# Nanobody design against an Arthrobacter DUF3427 domain-containing protein

The target was a DUF3427 domain-containing protein from Arthrobacter, possibly a single domain of it, and the binder was a 117-residue nanobody.

Target sequence: MCAETATDAFFVTLEKDEKERAASIMYKDYAMSPEVFHWESQNATSPESVTGQRYINHKSLGSKVLLFTRRRQRDENGMTMPYTCLGQLDYVSHSGSKPVGIVWKLHRAMPADVYVEASAVAQ

Starting nanobody sequence: QVQLVESGGGLVQSGDSLRLSCTASGRTSSILKMGWYRQAPGKRRELVADILSNGRIIYADSVKGRFTISRDNTKDTVYLQMNSLKPEDTAVYYCNALDSKDIKEYWGKGTQVTVSS

Co-folded model of the target and the binder:
Amino acid sequence: MCAETATDAFFVTLEKDEKERAASIMYKDYAMSPEVFHWESQNATSPESVTGQRYINHKSLGSKVLLFTRRRQRDENGMTMPYTCLGQLDYVSHSGSKPVGIVWKLHRAMPADVYVEASAVAQ
Amino acid sequence: QVQLVESGGGLVQSGDSLRLSCTASGRTSSILKMGWYRQAPGKRRELVADILSNGRIIYADSVKGRFTISRDNTKDTVYLQMNSLKPEDTAVYYCNALDSKDIKEYWGKGTQVTVSS
């Protein structure tokens, strides 16, 4: 057997748009440490759902989870910003439901400049 | 390592309030989040409340509006204020913490909360 299993890819824009920021909402997707990232699922996902179980049990299912981040959606000229691949994630723990919050460990620590951006959005 | 000690459990009447506390000791400078879980006899352990490193708080739906999690200024102690207690809240309540150095969850021994009708 040479085929890889399914891969889930998370695309995260770290700075939220003006509407979300105006609501003074604590950021949901942010770096907790250089190797640890907190991420919230879609609103319909619970720990018991098919999708939630796929994330939580991804290692035993042989599936991979990848994280892509960008600072914000558009640059100073209004051009869409590209994502940076931060590599593979491993499940650590979860809390809540609909949406579920998941703590992910990165296989490789974030580059320092990315970590500064991803942790700065938390405060 | 990290050690967690819960206190404040007990026997109360339906409608009463109770305040739990959990104090972390040992290597506490790298704790990323702390929270409360509970387990009733014959049931799975379930989330009650979690407080993340950035201050975001997550509650189980069954306790929203009745329970409040908070953390002291040192971030070594987390509290659970439980108001309008119901018999369904009867469980062992466990403190939980995630440490960034070893990226492991730590658990307290638990404190019993019993709510009589």
């Amino acid at each position: 057997m040479c085929a890889e299993t399914a891969t889930d890819a998370f695309f995260v824009t770290l700075e939220k748009d003006e509407k979300e920021r105006a609501a003074s909402i604590m950021y949901k997707d942010y770096a907790m440490s250089p190797e640890v990232f907190h991420w919230e699922s879609q609103n319909a996902t619970s720990p018991e759902s098919v999708t939630g179980q796929r994330y939580i049990n991804h290692k035993s299912l042989g599936s991979k989870v990848l994280l892509f981040t960008r600072r914000r959606q558009r640059d100073e000229n209004g051009m869409t910003m590209p994502y940076t691949c931060l590599g593979q994630l491993d499940y650590v723990s979860h809390s809540g439901s609909k949406p579920v919050g998941i703590v992910w460990k990165l296989h490789r620590a974030m580059p320092a400049d990315v970590y500064v951006e991803a942790s700065a959005v938390a405060q | 390592q990290v050690q967690l000690v819960e206190s404040g459990g007990g026997l109360v009447q339906s409608g009463d309030s109770l305040r739990l506390s959990c104090t972390a000791s040992g290597r506490t400078s790298s704790i990323l989040k702390m929270g409360w879980y509970r387990q009733a006899p014959g049931k799975r352990r379930e989330l009650v409340a979690d407080i993340l490193s950035n201050g975001r708080i997550i509650y189980a739906d069954s306790v929203k509006g009745r329970f409040t999690i908070s953390r002291d200024n040192t971030k070594d102690t987390v509290y659970l204020q439980m108001n309008s207690l119901k018999p369904e809240d009867t469980a062992v309540y466990y403190c939980n913490a995630l440490d960034s150095k070893d990226i492991k969850e730590y658990w307290g021994k638990g404190t019993q909360v019993t709510v009589s009708s």

The site lay mostly on target strands, which carried Tyr30, Met32, Val36, His38, Glu40, Val92 to Ser95, Val103 and Lys105. Target loops added Met26 to Lys28 and Gly96. Numbering runs sequentially along each chain and follows no antibody scheme.

All structures and binding outcomes here were computed, and none was measured. Each variant was made from, and compared with, the parent sequence, meaning the best design up to that point.

1. Asp50Asn/Ser53Ile was predicted to be very harmful. In the binder's CDR2, Asp50 had hydrogen-bonded to target Ser95 and Ser53 to target Tyr30, and the variant could not be placed reliably on the target. Asparagine removes a charge, while isoleucine replaces a small hydroxyl side chain with a branched hydrocarbon. Either could have caused the loss.

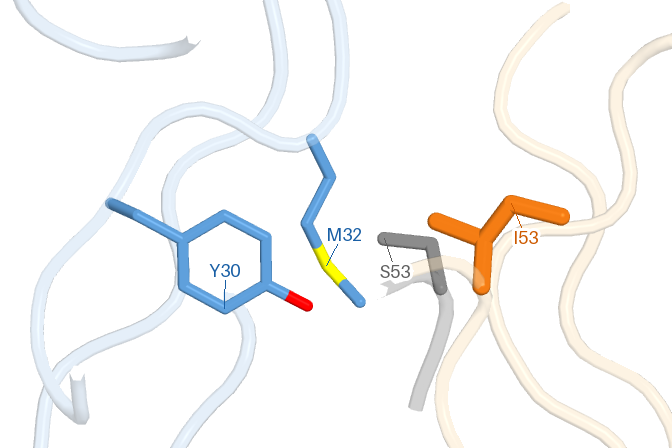
Ser53Ile near target Tyr30 and Met32, overlaid on the parent's pose, with the old side chain gray, the new one orange and target residues blue. The close-ups each come from a single predicted structure, whose polar contacts are dashed; the text counts only contacts that most of the models share.

2. Leu52Phe was also predicted to do great harm. Binder Leu52, in CDR2, had rested against target His38, and with phenylalanine no dependable binding arrangement emerged. Both side chains are hydrophobic, so the likely problem was the size and rigidity of the ring.

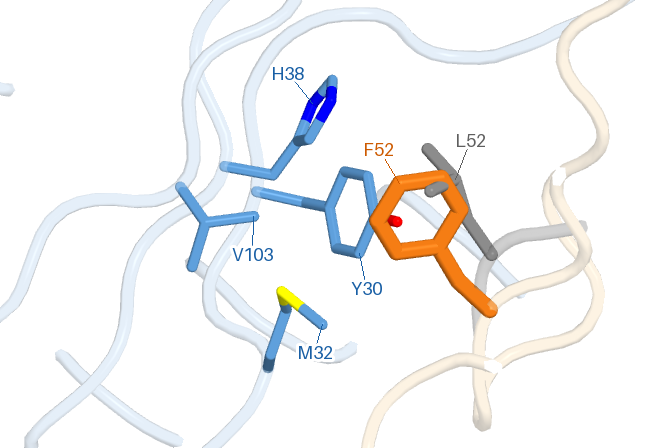
Leu52Phe with target Tyr30, Met32, His38 and Val103.

3. For Ile58Thr/Leu98Phe, the prediction was strongly harmful. The binder's Ile58 in CDR2 had lain against target Ser95, and its Leu98 in CDR3 against target Val103. The variant made one contact residue smaller and more polar and the other bulkier. Its position on the target was uncertain, and the two effects could not be separated.

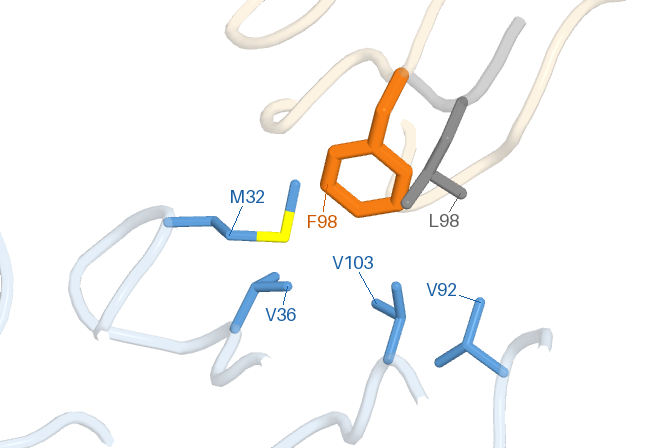
Leu98Phe with target Met32, Val36, Val92 and Val103.

4. Leu32Phe/Leu52Ile was predicted to be severely harmful. Binder Leu32 in CDR1 had covered target Met32 and Val36, and binder Leu52 had met target His38. No credible complex was found. Both mutations preserved hydrophobic character, which suggested that shape mattered at one or both positions.

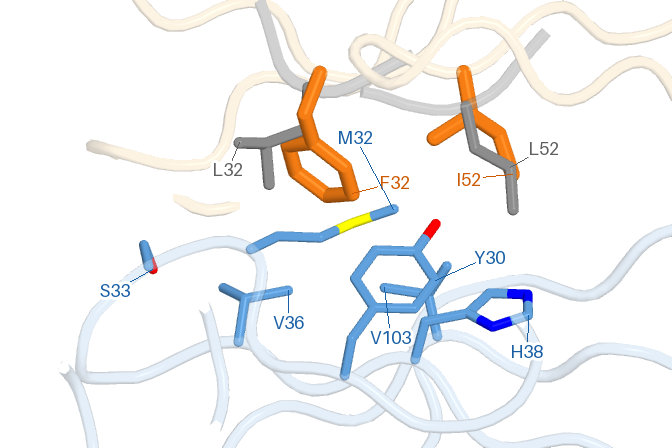
Leu32Phe/Leu52Ile with target Tyr30, Met32, Ser33, Val36, His38 and Val103.

5. Ile57Lys was predicted to be helpful and was carried into the parent sequence. Neither side chain at this CDR2 position made lasting contact with the target. Nearby, binder Asn54 gained a backbone hydrogen bond with target Tyr30, and binder Arg56 lost an unfavorable closeness to the likewise positive target Lys28. The benefit was probably indirect, perhaps a small resettling of the loop.

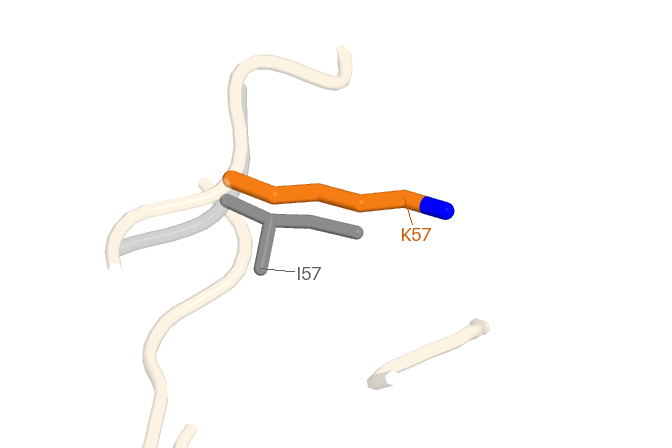
Ile57Lys, with no target residue near enough to be drawn.

6. Leu98Phe, on its own, was predicted to be harmful. The ring kept leucine's contact with target Val103 and also reached target Val36. However, binder Leu32 lost target Val36, binder Lys33 lost target Met32, and binder Ser53 lost a backbone hydrogen bond with target Tyr30. The larger side chain seemed to win its extra contact by displacing its neighbors.

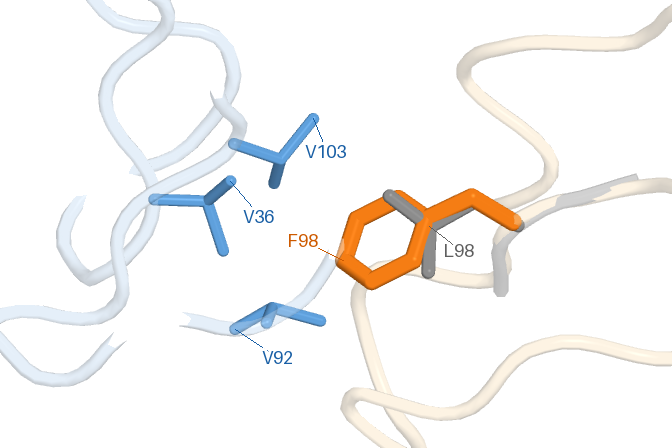
Leu98Phe with target Val36, Val92 and Val103.

7. Asp50Ser was predicted to be highly harmful. Binder Asp50 had been hydrogen-bonded to target Ser95, and the serine variant had no well-defined position on the target. Serine can form hydrogen bonds too, but it is shorter and may have left a gap at this part of the interface.

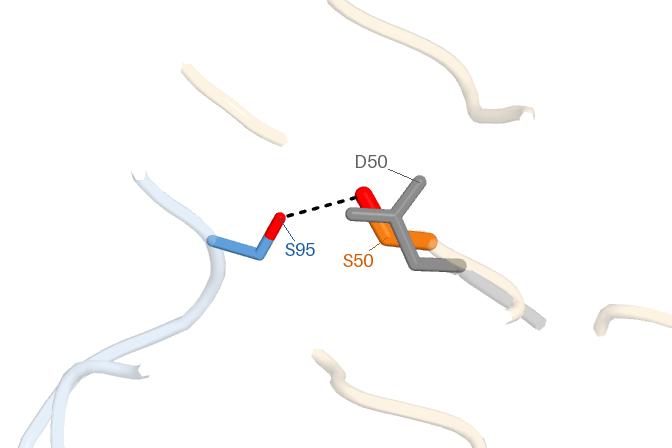
Asp50Ser with target Ser95.

8. Ile58Asn came out as very harmful in the prediction. In this parent, binder Ile58 only grazed target His38, Ser95 and Gly96, yet the asparagine variant could not be docked with any certainty. Such light contacts did not explain so large an effect. The hydrophobic, β-branched side chain may have helped to hold CDR2 in shape.

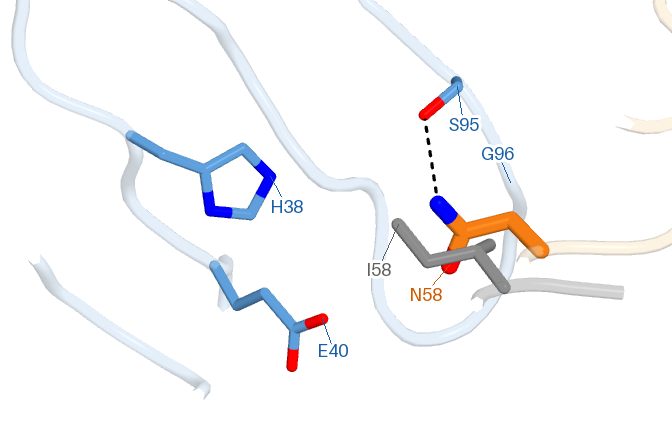
Ile58Asn with target His38, Glu40, Ser95 and Gly96.

9. Asn54Arg was predicted to be strongly harmful. Binder Asn54, in CDR2, had hydrogen-bonded to the backbone of target Tyr27 and had both bonded to and leaned on target Tyr30. With arginine the complex was no longer modelled reliably. A long, charged side chain probably could not reproduce the short-range geometry of the amide.

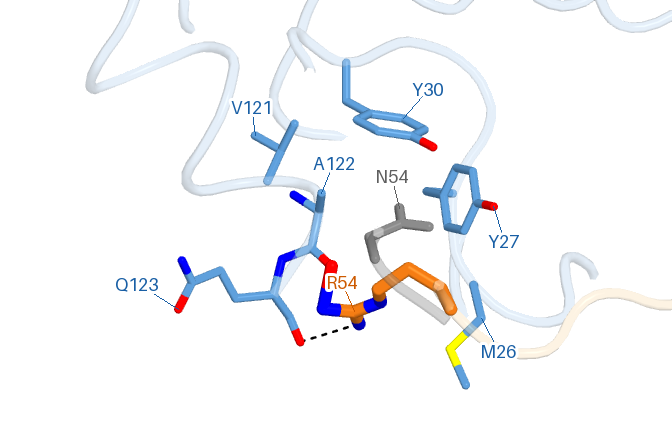
Asn54Arg with target Met26, Tyr27, Tyr30, Val121, Ala122 and Gln123.

10. Great harm was predicted for Leu98Tyr/Ile103Ser. In the binder's CDR3, Leu98 had touched target Val103, while Ile103 had spanned target Val36, Val92 and Lys105. The variant found no convincing fit. It brought hydroxyl groups to a largely nonpolar patch, adding bulk at one position and removing it at the other, and neither mutation could be blamed alone.

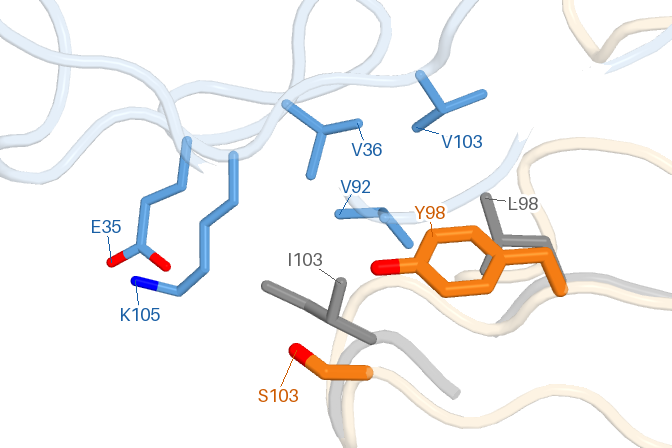
Leu98Tyr/Ile103Ser overlaid on the parent's pose, with target Glu35, Val36, Val92, Val103 and Lys105.

11. Ile103Leu was predicted to be helpful, and it joined Lys57 in the parent sequence. The leucine stayed against target Val92 and Lys105 but gave up target Val36. Binder Leu98 now also reached target Val92, while binder Lys33 lost target Met32. Leucine has the same volume as isoleucine but branches farther from the backbone, which may have let CDR3 sit better around target Val92.

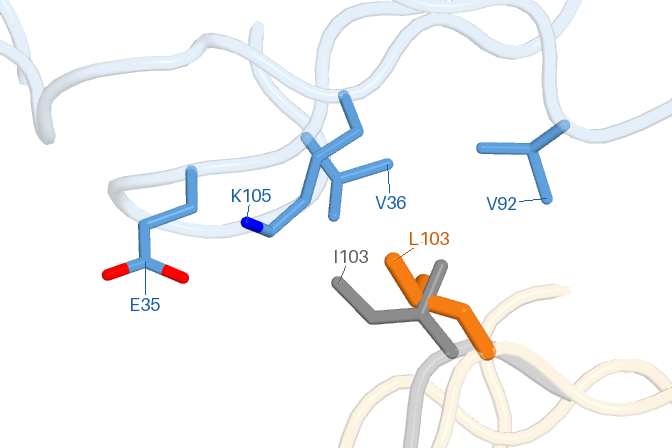
Ile103Leu with target Glu35, Val36, Val92 and Lys105.

12. Glu105Pro was predicted to be harmful. Binder Glu105, in CDR3, had only brushed target Ser93. The proline instead lay against target Met32, with the nanobody bound in a different pose. Proline restricts the backbone and lacks an amide hydrogen, so it may have reshaped the end of CDR3.

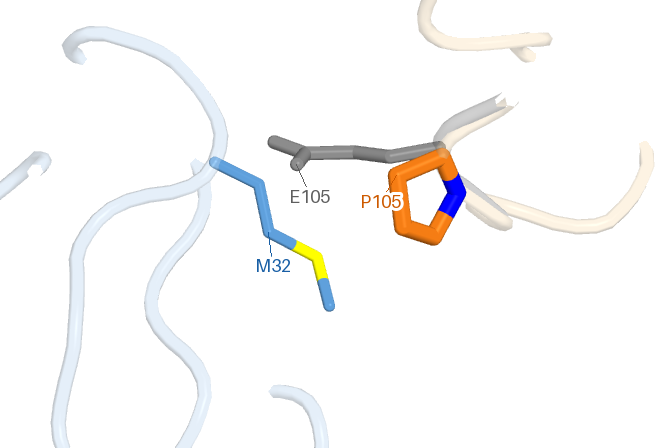
Glu105Pro with target Met32, the parent binder overlaid on the variant's pose.

13. With Leu103Asp, the predicted effect was severely harmful. Binder Leu103 had been in contact with target Val92 and Lys105, and no trustworthy complex remained without it. Aspartate might seem a good partner for lysine, but much of a lysine side chain is hydrocarbon. Losing nonpolar contact and placing a charge beside valine probably outweighed any attraction.

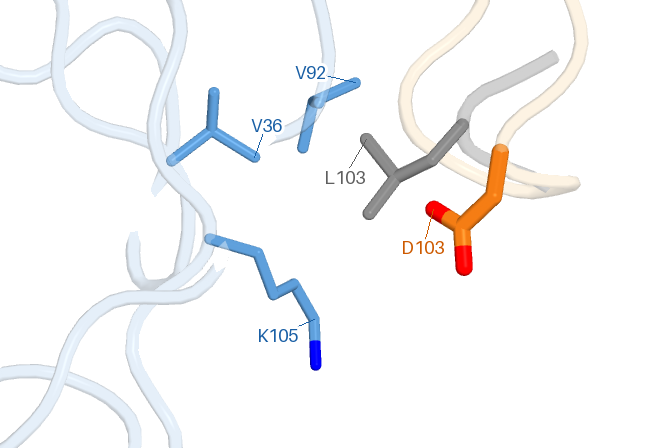
Leu103Asp overlaid on the parent's pose, with target Val36, Val92 and Lys105.

14. Asn54Met was predicted to be very harmful. Binder Asn54 had made its hydrogen bonds with target Tyr27 and Tyr30, and in this parent it also touched target Ala122. The methionine variant's placement was unresolved. Since a neutral replacement fared badly just as the charged arginine had, the position appeared to need a compact hydrogen-bonding side chain.

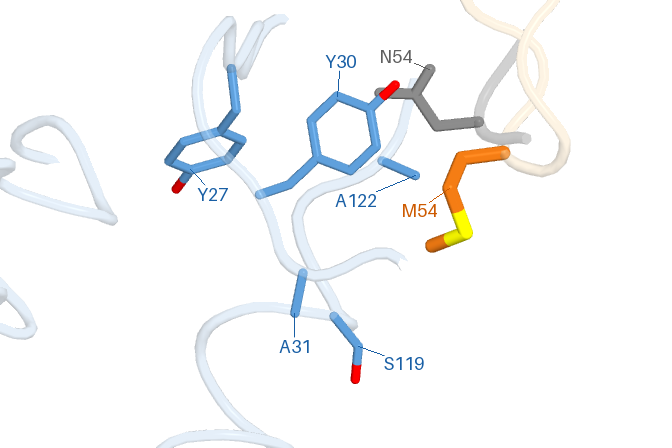
Asn54Met with target Tyr27, Tyr30, Ala31, Ser119 and Ala122.

15. Arg56Trp/Glu105Asp was predicted to be highly harmful. Binder Arg56 had formed a salt bridge with target Glu40 and a hydrogen bond to the backbone of target Met26, while lying along target Met26 and Lys28. Tryptophan merely skimmed target Tyr27, and the pose shifted. Binder Asp105, like the glutamate before it, had only faint contact with target Ser93. The lost arginine interactions were the likelier cause, although neither mutation was tested alone.

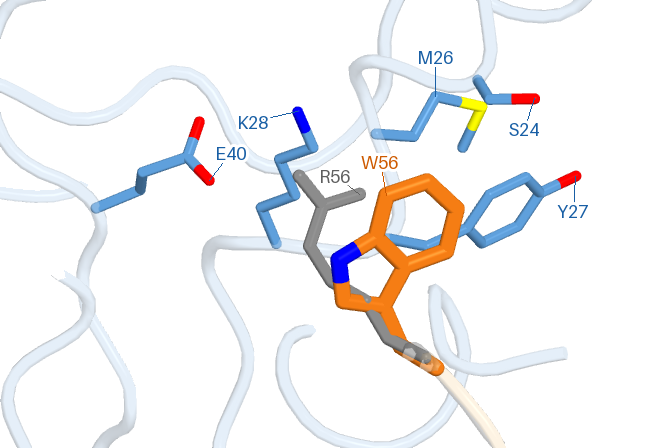
Arg56Trp with target Ser24, Met26, Tyr27, Lys28 and Glu40.

16. Ser29Gly/Lys57Thr was predicted to be helpful, and both mutations entered the parent sequence. Binder positions 29 in CDR1 and 57 in CDR2 had no persistent target contact before or after. Elsewhere, binder Lys33 gained a hydrogen bond to target Ser93, and binder Leu103 reached target Val36. Glycine frees the backbone and threonine suits a strand, so either or both might have helped to position the contacting residues.

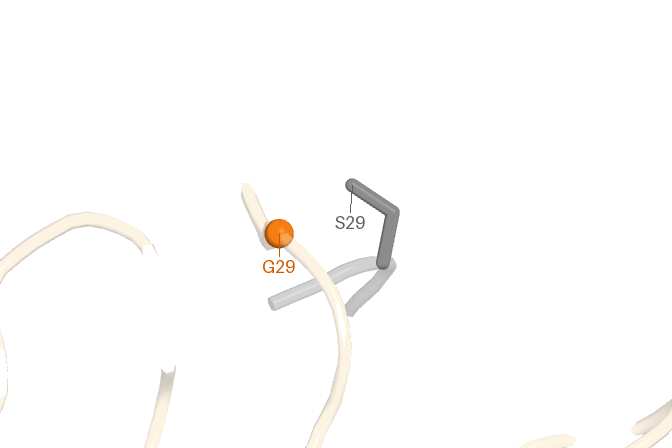
Ser29Gly, with the parent binder overlaid on the variant's pose and no target residue near enough to be drawn.

17. Leu103Ala was predicted to do severe harm. Binder Leu103 had covered target Val36, Val92 and Lys105, and the alanine variant could not be positioned reliably. Alanine is nonpolar and adds no charge, so the result suggested that this patch needed hydrophobic bulk as well as hydrophobic character.

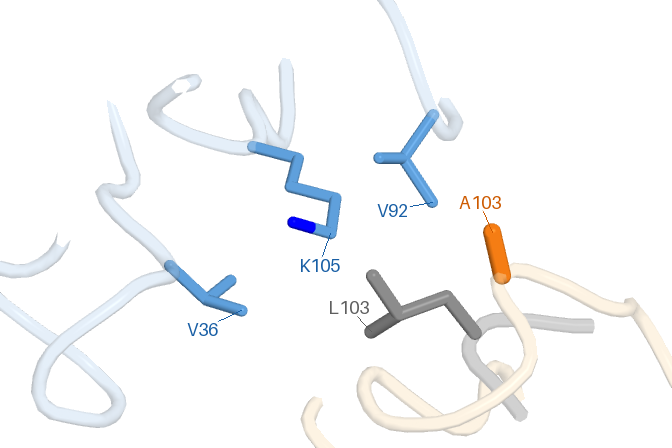
Leu103Ala overlaid on the parent's pose, with target Val36, Val92 and Lys105.

18. Asp50Met was predicted to be harmless, scarcely differing from the parent sequence, which was retained. Methionine gave up the aspartate's hydrogen bond to target Ser95 and only grazed that residue. Binder Lys33 gained hydrogen bonds to target Ser95 and the backbone of target His94, while binder Leu32 lost target Val36. The aspartate's bond thus appeared replaceable, perhaps because methionine, unlike serine, filled the space while the lysine supplied the polar contact.

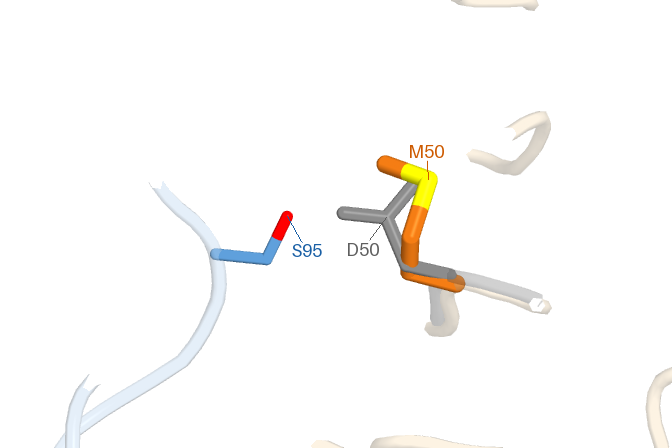
Asp50Met with target Ser95.

The best design overall was variant 16, which differed from the start by Ser29Gly/Ile57Thr/Ile103Leu. It was predicted to bind far better than the starting nanobody, and its interface was modelled with confidence.

Final nanobody sequence: QVQLVESGGGLVQSGDSLRLSCTASGRTGSILKMGWYRQAPGKRRELVADILSNGRTIYADSVKGRFTISRDNTKDTVYLQMNSLKPEDTAVYYCNALDSKDLKEYWGKGTQVTVSS

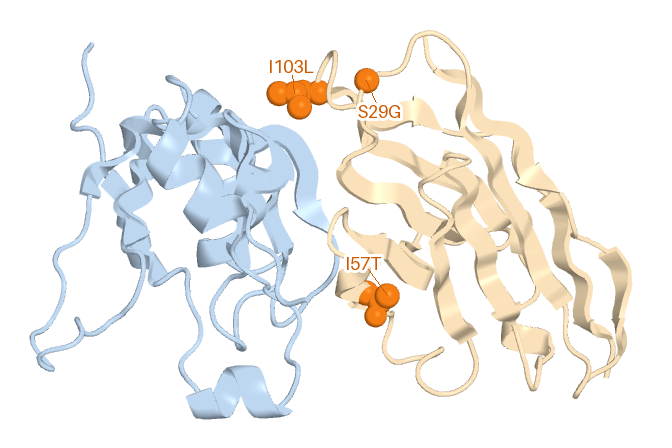
The final complex, with the target pale blue, the binder pale orange and side chains that differ from the start as orange spheres.

On this target, the predictions favored a polar CDR2 tip beside a closely fitted aliphatic patch. At the tip, binder Ser53 and Asn54 hydrogen-bonded to target Tyr30, with Asn54 also holding the backbone of target Tyr27. Binder Arg56 paired with target Glu40. Longer side chains at position 54 were strongly disfavored, while the case for keeping Ser53 and Arg56 rested on their contacts and on double mutants.

For the patch formed by target Met32, Val36, His38, Val92, Val103 and Lys105, the predictions favored leucine at binder positions 32, 52, 98 and 103. Every variant that put an aromatic ring at 32, 52 or 98 fared worse, although position 32 was never changed alone. Small or charged side chains at 103 were also best avoided.

Along target Ser93 to Ser95, the preferred design had hydrogen bonds from binder Lys33, Asp50 and Glu105, with Ile58 alongside. Position 50 accepted methionine but not serine, and asparagine at 58 and proline at 105 were disfavored. The predicted gains came from keeping this interface chemistry, refining the shape of one hydrophobic side chain, and changing CDR residues that made no lasting contact with the target.